The starting design was a 67-residue minibinder that lay against a universal stress protein from Streptomyces, meeting it with two helices, a short strand and the loops around them.

Target sequence: MYDDGFGAGRVVAGVSGSPASLAALRSAVDQARRSGRPLVAVVAWEPPEGEKLYSRRPDREWALHWETEARVTLARAFEDAVGGVPSDIEVALRVVRGRPGPVLVELAAAPGDLLVIGGHRGPVHRHARRHAWCPVLTVPLRKVPRAQLRALLAAP

Starting binder sequence: MKKAKLTHTEKLILSNFLAHKLDGYPPPKSGLYDEKKGKKVLRRVLKVADEHDSSDEITFDFDNEPN

Co-folded model of the target and the binder:
Amino acid sequence: MYDDGFGAGRVVAGVSGSPASLAALRSAVDQARRSGRPLVAVVAWEPPEGEKLYSRRPDREWALHWETEARVTLARAFEDAVGGVPSDIEVALRVVRGRPGPVLVELAAAPGDLLVIGGHRGPVHRHARRHAWCPVLTVPLRKVPRAQLRALLAAP
Amino acid sequence: MKKAKLTHTEKLILSNFLAHKLDGYPPPKSGLYDEKKGKKVLRRVLKVADEHDSSDEITFDFDNEPN
């Protein structure tokens, strides 16, 4: 066995602030807590026009604005998902310029890593399924029995 | 199949309502948790599903909702 790098892996979670990404972040926190592994929460960002169009007229202040928005997104995601950055696990916050799929796969390349992503479709999901070097936990569609939902409505 | 149309805020409120009620996660501080509004959105989802879907389960796919 390679010098215990296997047991020193991390939980790497992609964050976008969408409901699916919040569900993924909740699962990633649970995974990190249960396994005693650090959590790396990542927002990947690019200028909204894409890097090709951005490169035609680069604007440092414009790019800095979107990097700042990504940092805000990451902080808000923790507030919305789990009530703030947990203090009982080690958490690293990463804001990385690039396409989300490649960024996540590159970060989650260590032995024993777990990559956690939200949803079941889209470019991040497709890229991770094709290229990840570690297990990928896709936080699935949430299916709830109608009876359970009606019970929630009936509760005082 | 027709699904209820939800705003981004309604999706977040419903998602946080279900996470709290079904999974026990703490409600967010930001006011994106509202039990009465969560129930109201859920009633709308169930009404549309009852009209258009015979499944015993409701699938919540917040990542790919068309709005």

All structures and binding outcomes described here were computed, and none was measured.

The binder's first helix and the loop after it reached target Pro19, Arg26, Val82 and Arg142. Its second helix rested on target Leu149 and Leu153, while binder residues 56 to 60 ran alongside target residues 142 to 146, joined by backbone hydrogen bonds.

After trial 1 changed isoleucine 58 to valine and glutamate 65 to leucine, the binder was predicted to hold the target about as tightly as before. In the strand, the shorter Val58 kept the backbone hydrogen bond to target Val144 and the packing against Arg146 and Leu149. Binder loop position 65 had no lasting contact with either side chain. Neither replacement was kept.

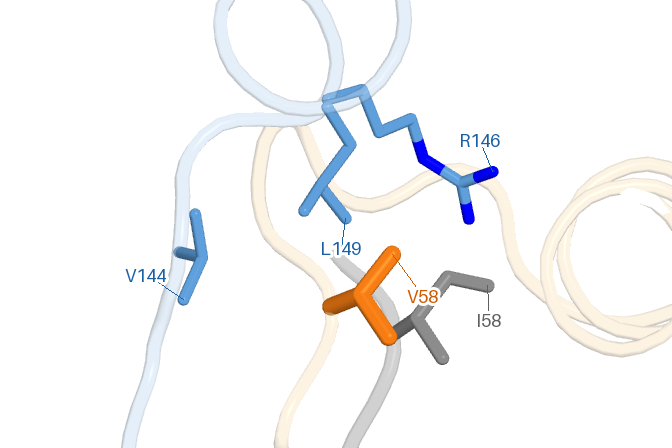
Isoleucine 58 to valine is shown with the old side chain in gray, the new one in orange, and target Val144, Arg146 and Leu149 in blue. Each close-up shows one of several predicted models, with close polar atoms joined by dashes; only those that persist from model to model count as bonds in the text.

Trial 2 tested threonine 59 to valine, and the computed verdict was neutral. The strand's threonine had rested against target Leu141 and Lys143, whereas valine only grazed them and Arg142. Binder Glu57 also left target Pro145. This packing apparently mattered little, and the starting design stayed.

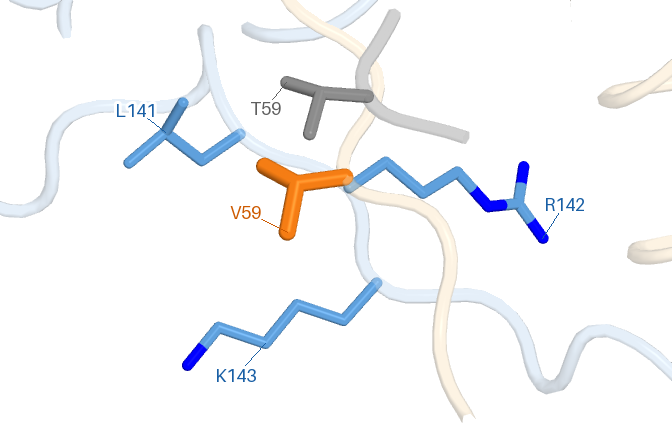
Threonine 59 to valine is shown beside target Leu141, Arg142 and Lys143.

In trial 3, asparagine 64 to tyrosine made the modelled binder no more or less sticky. Neither side chain at this loop position engaged the target steadily, and the replacement was set aside.

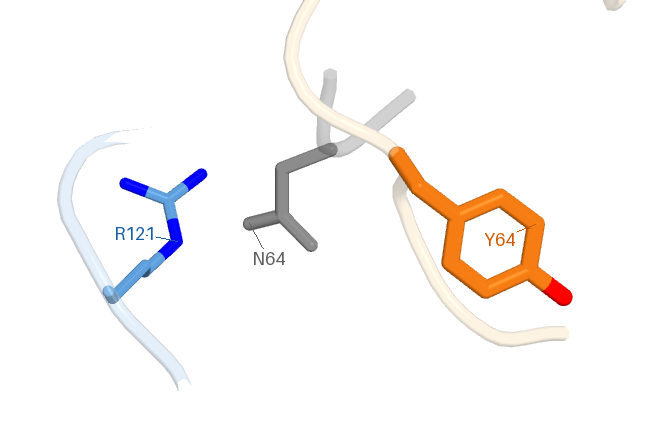
Asparagine 64 to tyrosine is shown with target Arg121.

Trial 4 looked at arginine 43 to phenylalanine with aspartate 56 to tryptophan, and the prediction was greatly reduced binding. In the second helix, Arg43 had leaned on target Leu153, while the loop's Asp56 shared a backbone hydrogen bond with target Arg146. The variant could not be placed reliably, so its contacts offered no explanation and neither replacement could be singled out. Both were dropped.

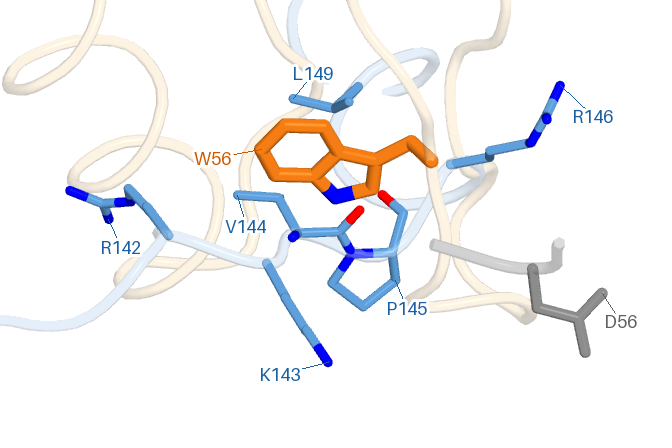
Aspartate 56 to tryptophan is shown with the variant laid onto the earlier design's pose, beside target Arg142 through Arg146 and Leu149.

Carrying leucine 22 to serine, the computed complex of trial 5 appeared as stable as the starting one. From the first helix, leucine had nestled among target Arg142, Val144, Gln148 and Leu152. Serine instead hydrogen-bonded to Arg142 and Gln148, and binder Leu46 gained contact with target Leu153. These additions may have offset the lost packing. Leucine was retained.

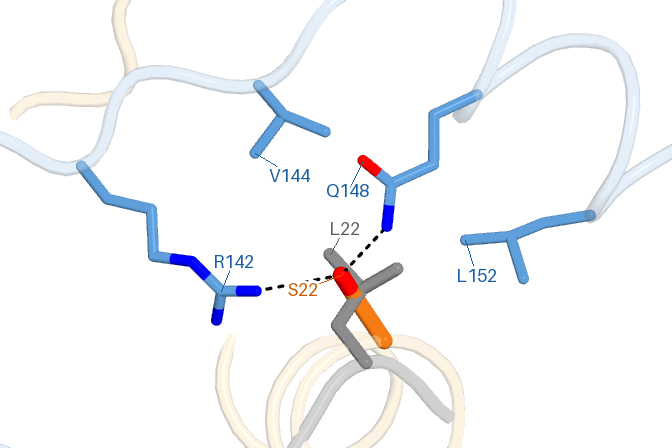
Leucine 22 to serine is shown among target Arg142, Val144, Gln148 and Leu152.

Trial 6 combined serine 15 to aspartate with asparagine 64 to tyrosine, and was expected to bind better than the start. Ser15, in the first helix, had only brushed target Pro19 and Arg26, but the negatively charged aspartate formed a salt bridge with that arginine. Binder Leu18 and Phe60 also gained packing against target Arg142. Since Tyr64 alone had been neutral and still lacked a steady contact, Asp15 probably supplied the gain. This variant, with both replacements, became the best design so far.

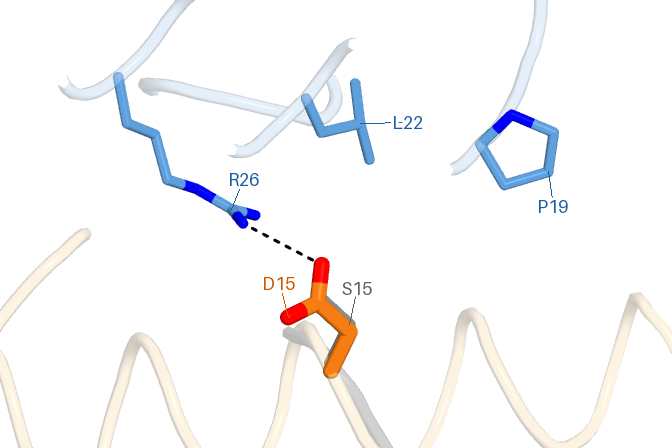
Serine 15 to aspartate is shown near target Pro19, Leu22 and Arg26.

After trial 7 changed threonine 59 to aspartate and aspartate 63 to asparagine, the predicted hold was looser than that of the best design so far. Asp59 still met target Lys143 but lost Leu141. In the loop, light contact with target Ala20, His120 and Arg121 gave way to Asn63 lying against Arg121 and hydrogen-bonding to its backbone. Binder Tyr25 lost its hydrogen bond to target Asp30. A charge may sit poorly beside a leucine, but the two effects could not be separated, and both replacements were discarded.

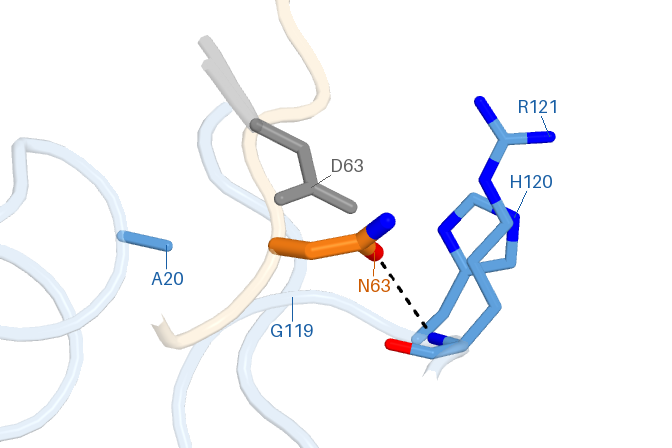
Aspartate 63 to asparagine is shown with target Ala20, Gly119, His120 and Arg121.

Trial 8 tested phenylalanine 60 to glutamate, and the computed verdict was a large loss. Just past the strand, Phe60 had made a backbone hydrogen bond with target Arg142 and packed against it, Val144 and Leu149. No trustworthy arrangement emerged for the variant, plausibly because a charged group could not replace a ring on that largely nonpolar surface. Phenylalanine stayed.

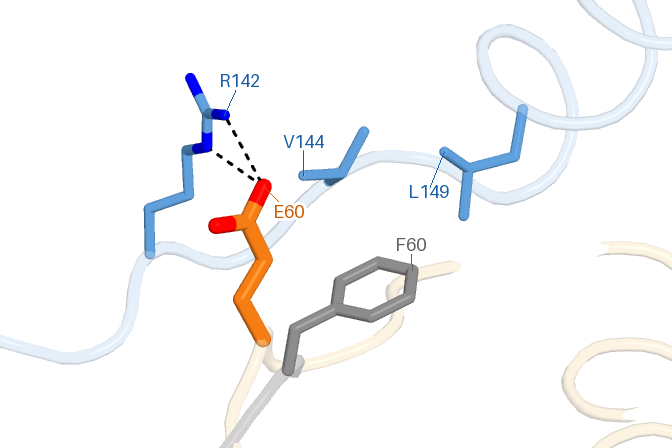
Phenylalanine 60 to glutamate is shown with target Arg142, Val144 and Leu149.

In trial 9, lysine 21 to valine left the modelled binder about as sticky as the best design so far. Both side chains reached target Leu152 from the first helix, suggesting that the contact relied on carbon atoms more than charge. Valine was not adopted.

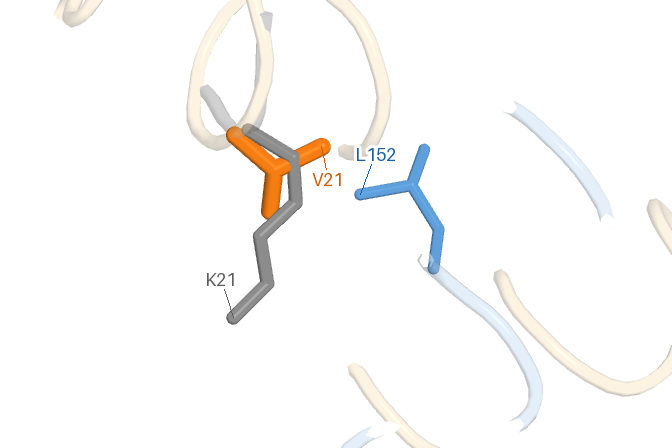
Lysine 21 to valine is shown beside target Leu152.

Trial 10 looked at leucine 32 to serine, and the prediction was enhanced binding. Either loop residue only skimmed target Asp80, so the direct contact did not explain it. Elsewhere, the backbone of binder Lys29 gained a hydrogen bond to target Glu79, binder Asp53 gained a salt bridge with target Arg146, and binder Ser30 lost its hydrogen bond to target Asp80. A small polar residue may have let the loop settle differently. Ser32 joined the best design so far.

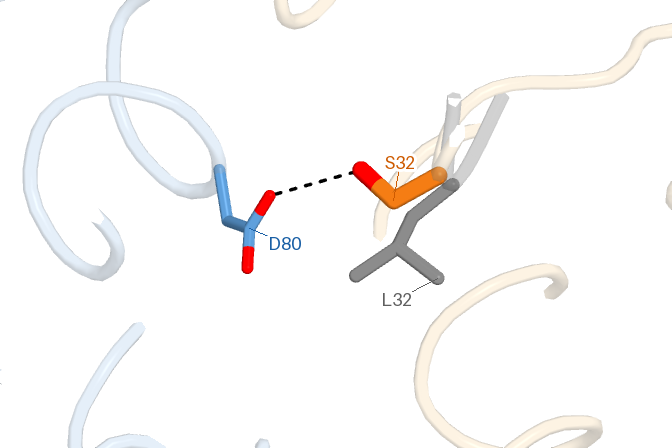
Leucine 32 to serine is shown near target Asp80.

Carrying leucine 42 to isoleucine, the computed complex of trial 11 appeared far less stable than the best design so far. Both residues met target Leu149 and Leu153 from the second helix. Farther away, binder Phe62 took over from Phe60 in packing against target Arg142, and binder Asp63 picked up target Gly119 and His120. These shifts did not clearly explain so large a loss, though isoleucine branches next to the backbone and may have fitted the helix poorly. Leucine was kept.

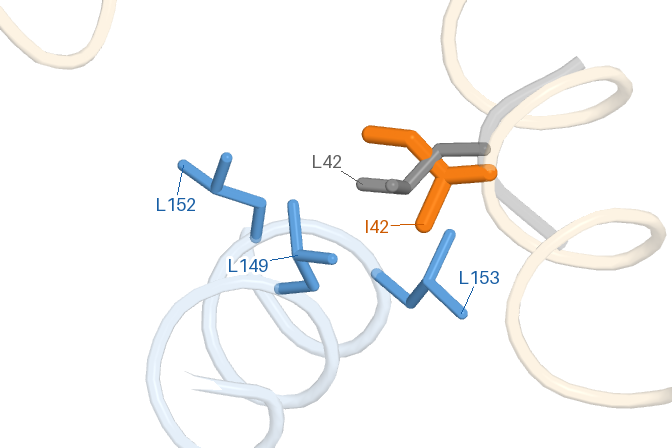
Leucine 42 to isoleucine is shown with the old binder laid onto the new pose, beside target Leu149, Leu152 and Leu153.

Trial 12 repeated threonine 59 to valine, now on the best design so far, and was expected to bind about the same. This time valine preserved the packing against target Leu141 and Lys143, consistent with its threonine-like shape. Threonine remained.

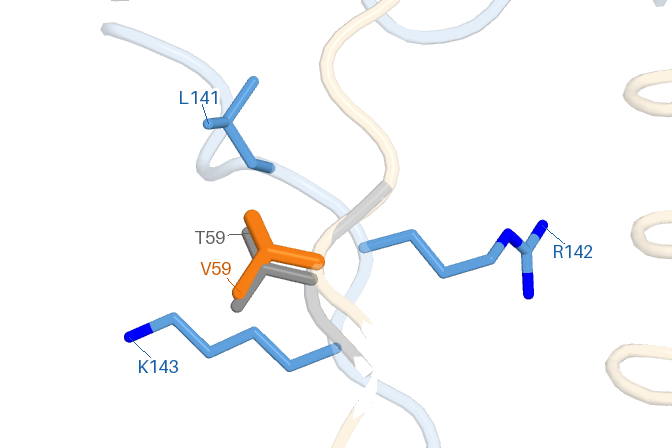
Threonine 59 to valine is shown with target Leu141, Arg142 and Lys143.

After trial 13 returned tyrosine 64 to asparagine, the predicted hold was about as tight as before. Tyrosine had only grazed target Arg121, and asparagine had no steady partner, which again pointed to binder Asp15 as the source of the gain in trial 6. Tyr64 stayed.

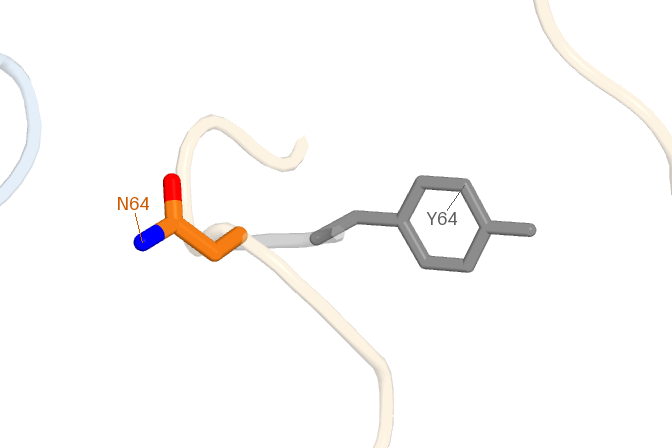
Tyrosine 64 to asparagine is shown with the old binder laid onto the new pose and no target residue close enough to draw.

Trial 14 tested serine 54 to proline with tyrosine 64 to asparagine, and the computed verdict was a loss. Loop position 54 stayed in faint contact with target Arg146, but binder Asp53 lost its salt bridge to that arginine. Meanwhile, Asn64 hydrogen-bonded to target Arg121, and binder Asp63 met target Gly119. Because Asn64 alone had been neutral, proline was the likelier cause, perhaps by restricting the loop's backbone. Neither was carried forward.

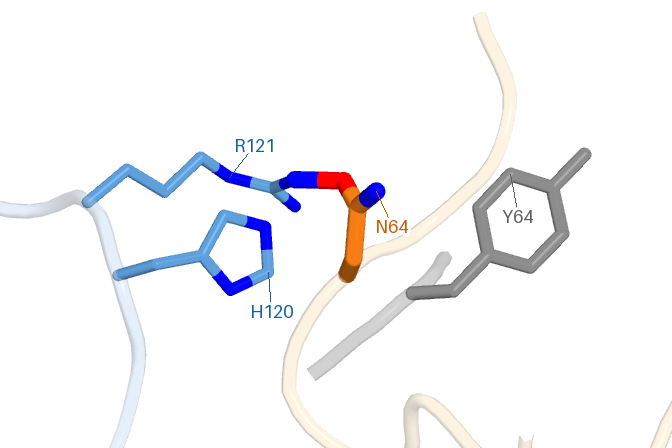
Tyrosine 64 to asparagine is shown near target His120 and Arg121.

In trial 15, tyrosine 25 to tryptophan made the modelled binder stickier. In the loop after the first helix, tyrosine had lain against target Arg26 and Val82 and hydrogen-bonded to Asp30. Tryptophan gave up that bond but covered all three residues and Val29, so its broader ring probably repaid the loss through packing. This became the best design so far.

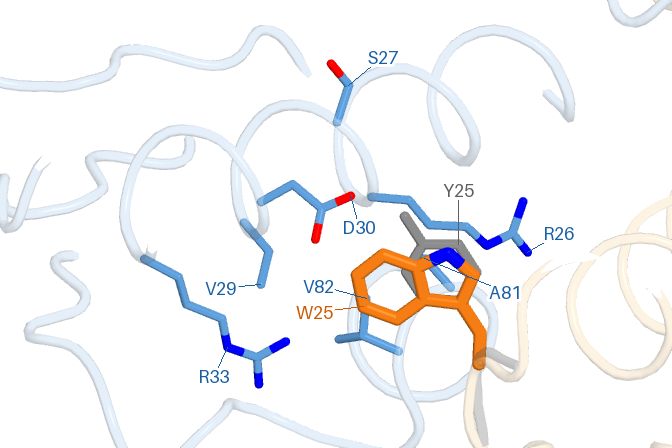
Tyrosine 25 to tryptophan is shown among target residues including Arg26, Val29, Asp30 and Val82.

Trial 16 paired leucine 12 to isoleucine with tryptophan 25 to lysine, and was expected to bind far worse than the best design so far. In the first helix, position 12 moved from target Pro19 to target Leu22, while Lys25 traded the ring's packing for a salt bridge with target Asp30. Binder Phe17, Ala19 and Pro26 lost contacts, although binder Lys11 and Leu46 gained some. Losing the ring was a plausible cause, but neither replacement was tested alone. Both were dropped.

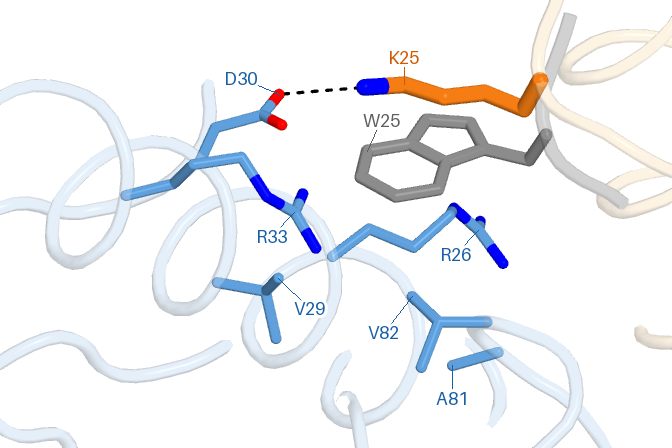
Tryptophan 25 to lysine is shown among target residues including Arg26, Val29, Asp30 and Val82.

The best design overall came from trial 15 and was predicted to bind far better than the start, with a confidently modelled interface. It carried serine 15 to aspartate, tyrosine 25 to tryptophan, leucine 32 to serine and the apparently neutral asparagine 64 to tyrosine.

Final binder sequence: MKKAKLTHTEKLILDNFLAHKLDGWPPPKSGSYDEKKGKKVLRRVLKVADEHDSSDEITFDFDYEPN

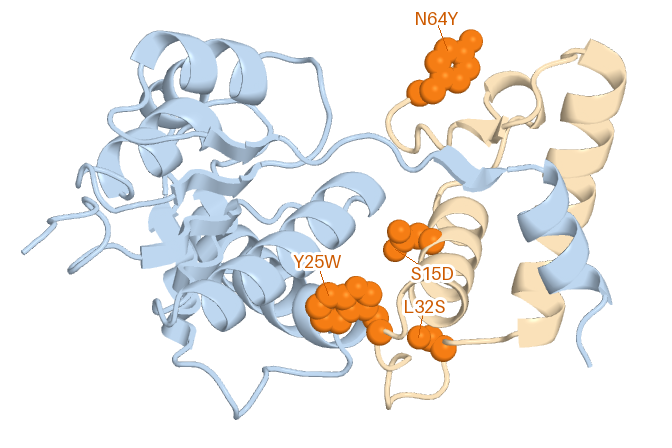
The whole final complex is shown with the target in pale blue, the binder in pale orange and the side chains that differ from the start as orange spheres.

Against this target, the predictions favored an acidic side chain at binder position 15 facing target Arg26, a broad aromatic ring at 25 across target Arg26, Val29, Asp30 and Val82, and a small polar residue at 32. They also favored keeping binder Leu42 and Phe60 on the nonpolar surface around target Leu149, with the strand's backbone pairing intact. Binder positions 21, 22, 58, 59, 64 and 65 each tolerated a replacement.

The predictions argued against glutamate at 60, isoleucine at 42 and probably proline at 54. Other warnings applied only to pairs of binder residues: Phe43 with Trp56, Asp59 with Asn63, and Ile12 with Lys25.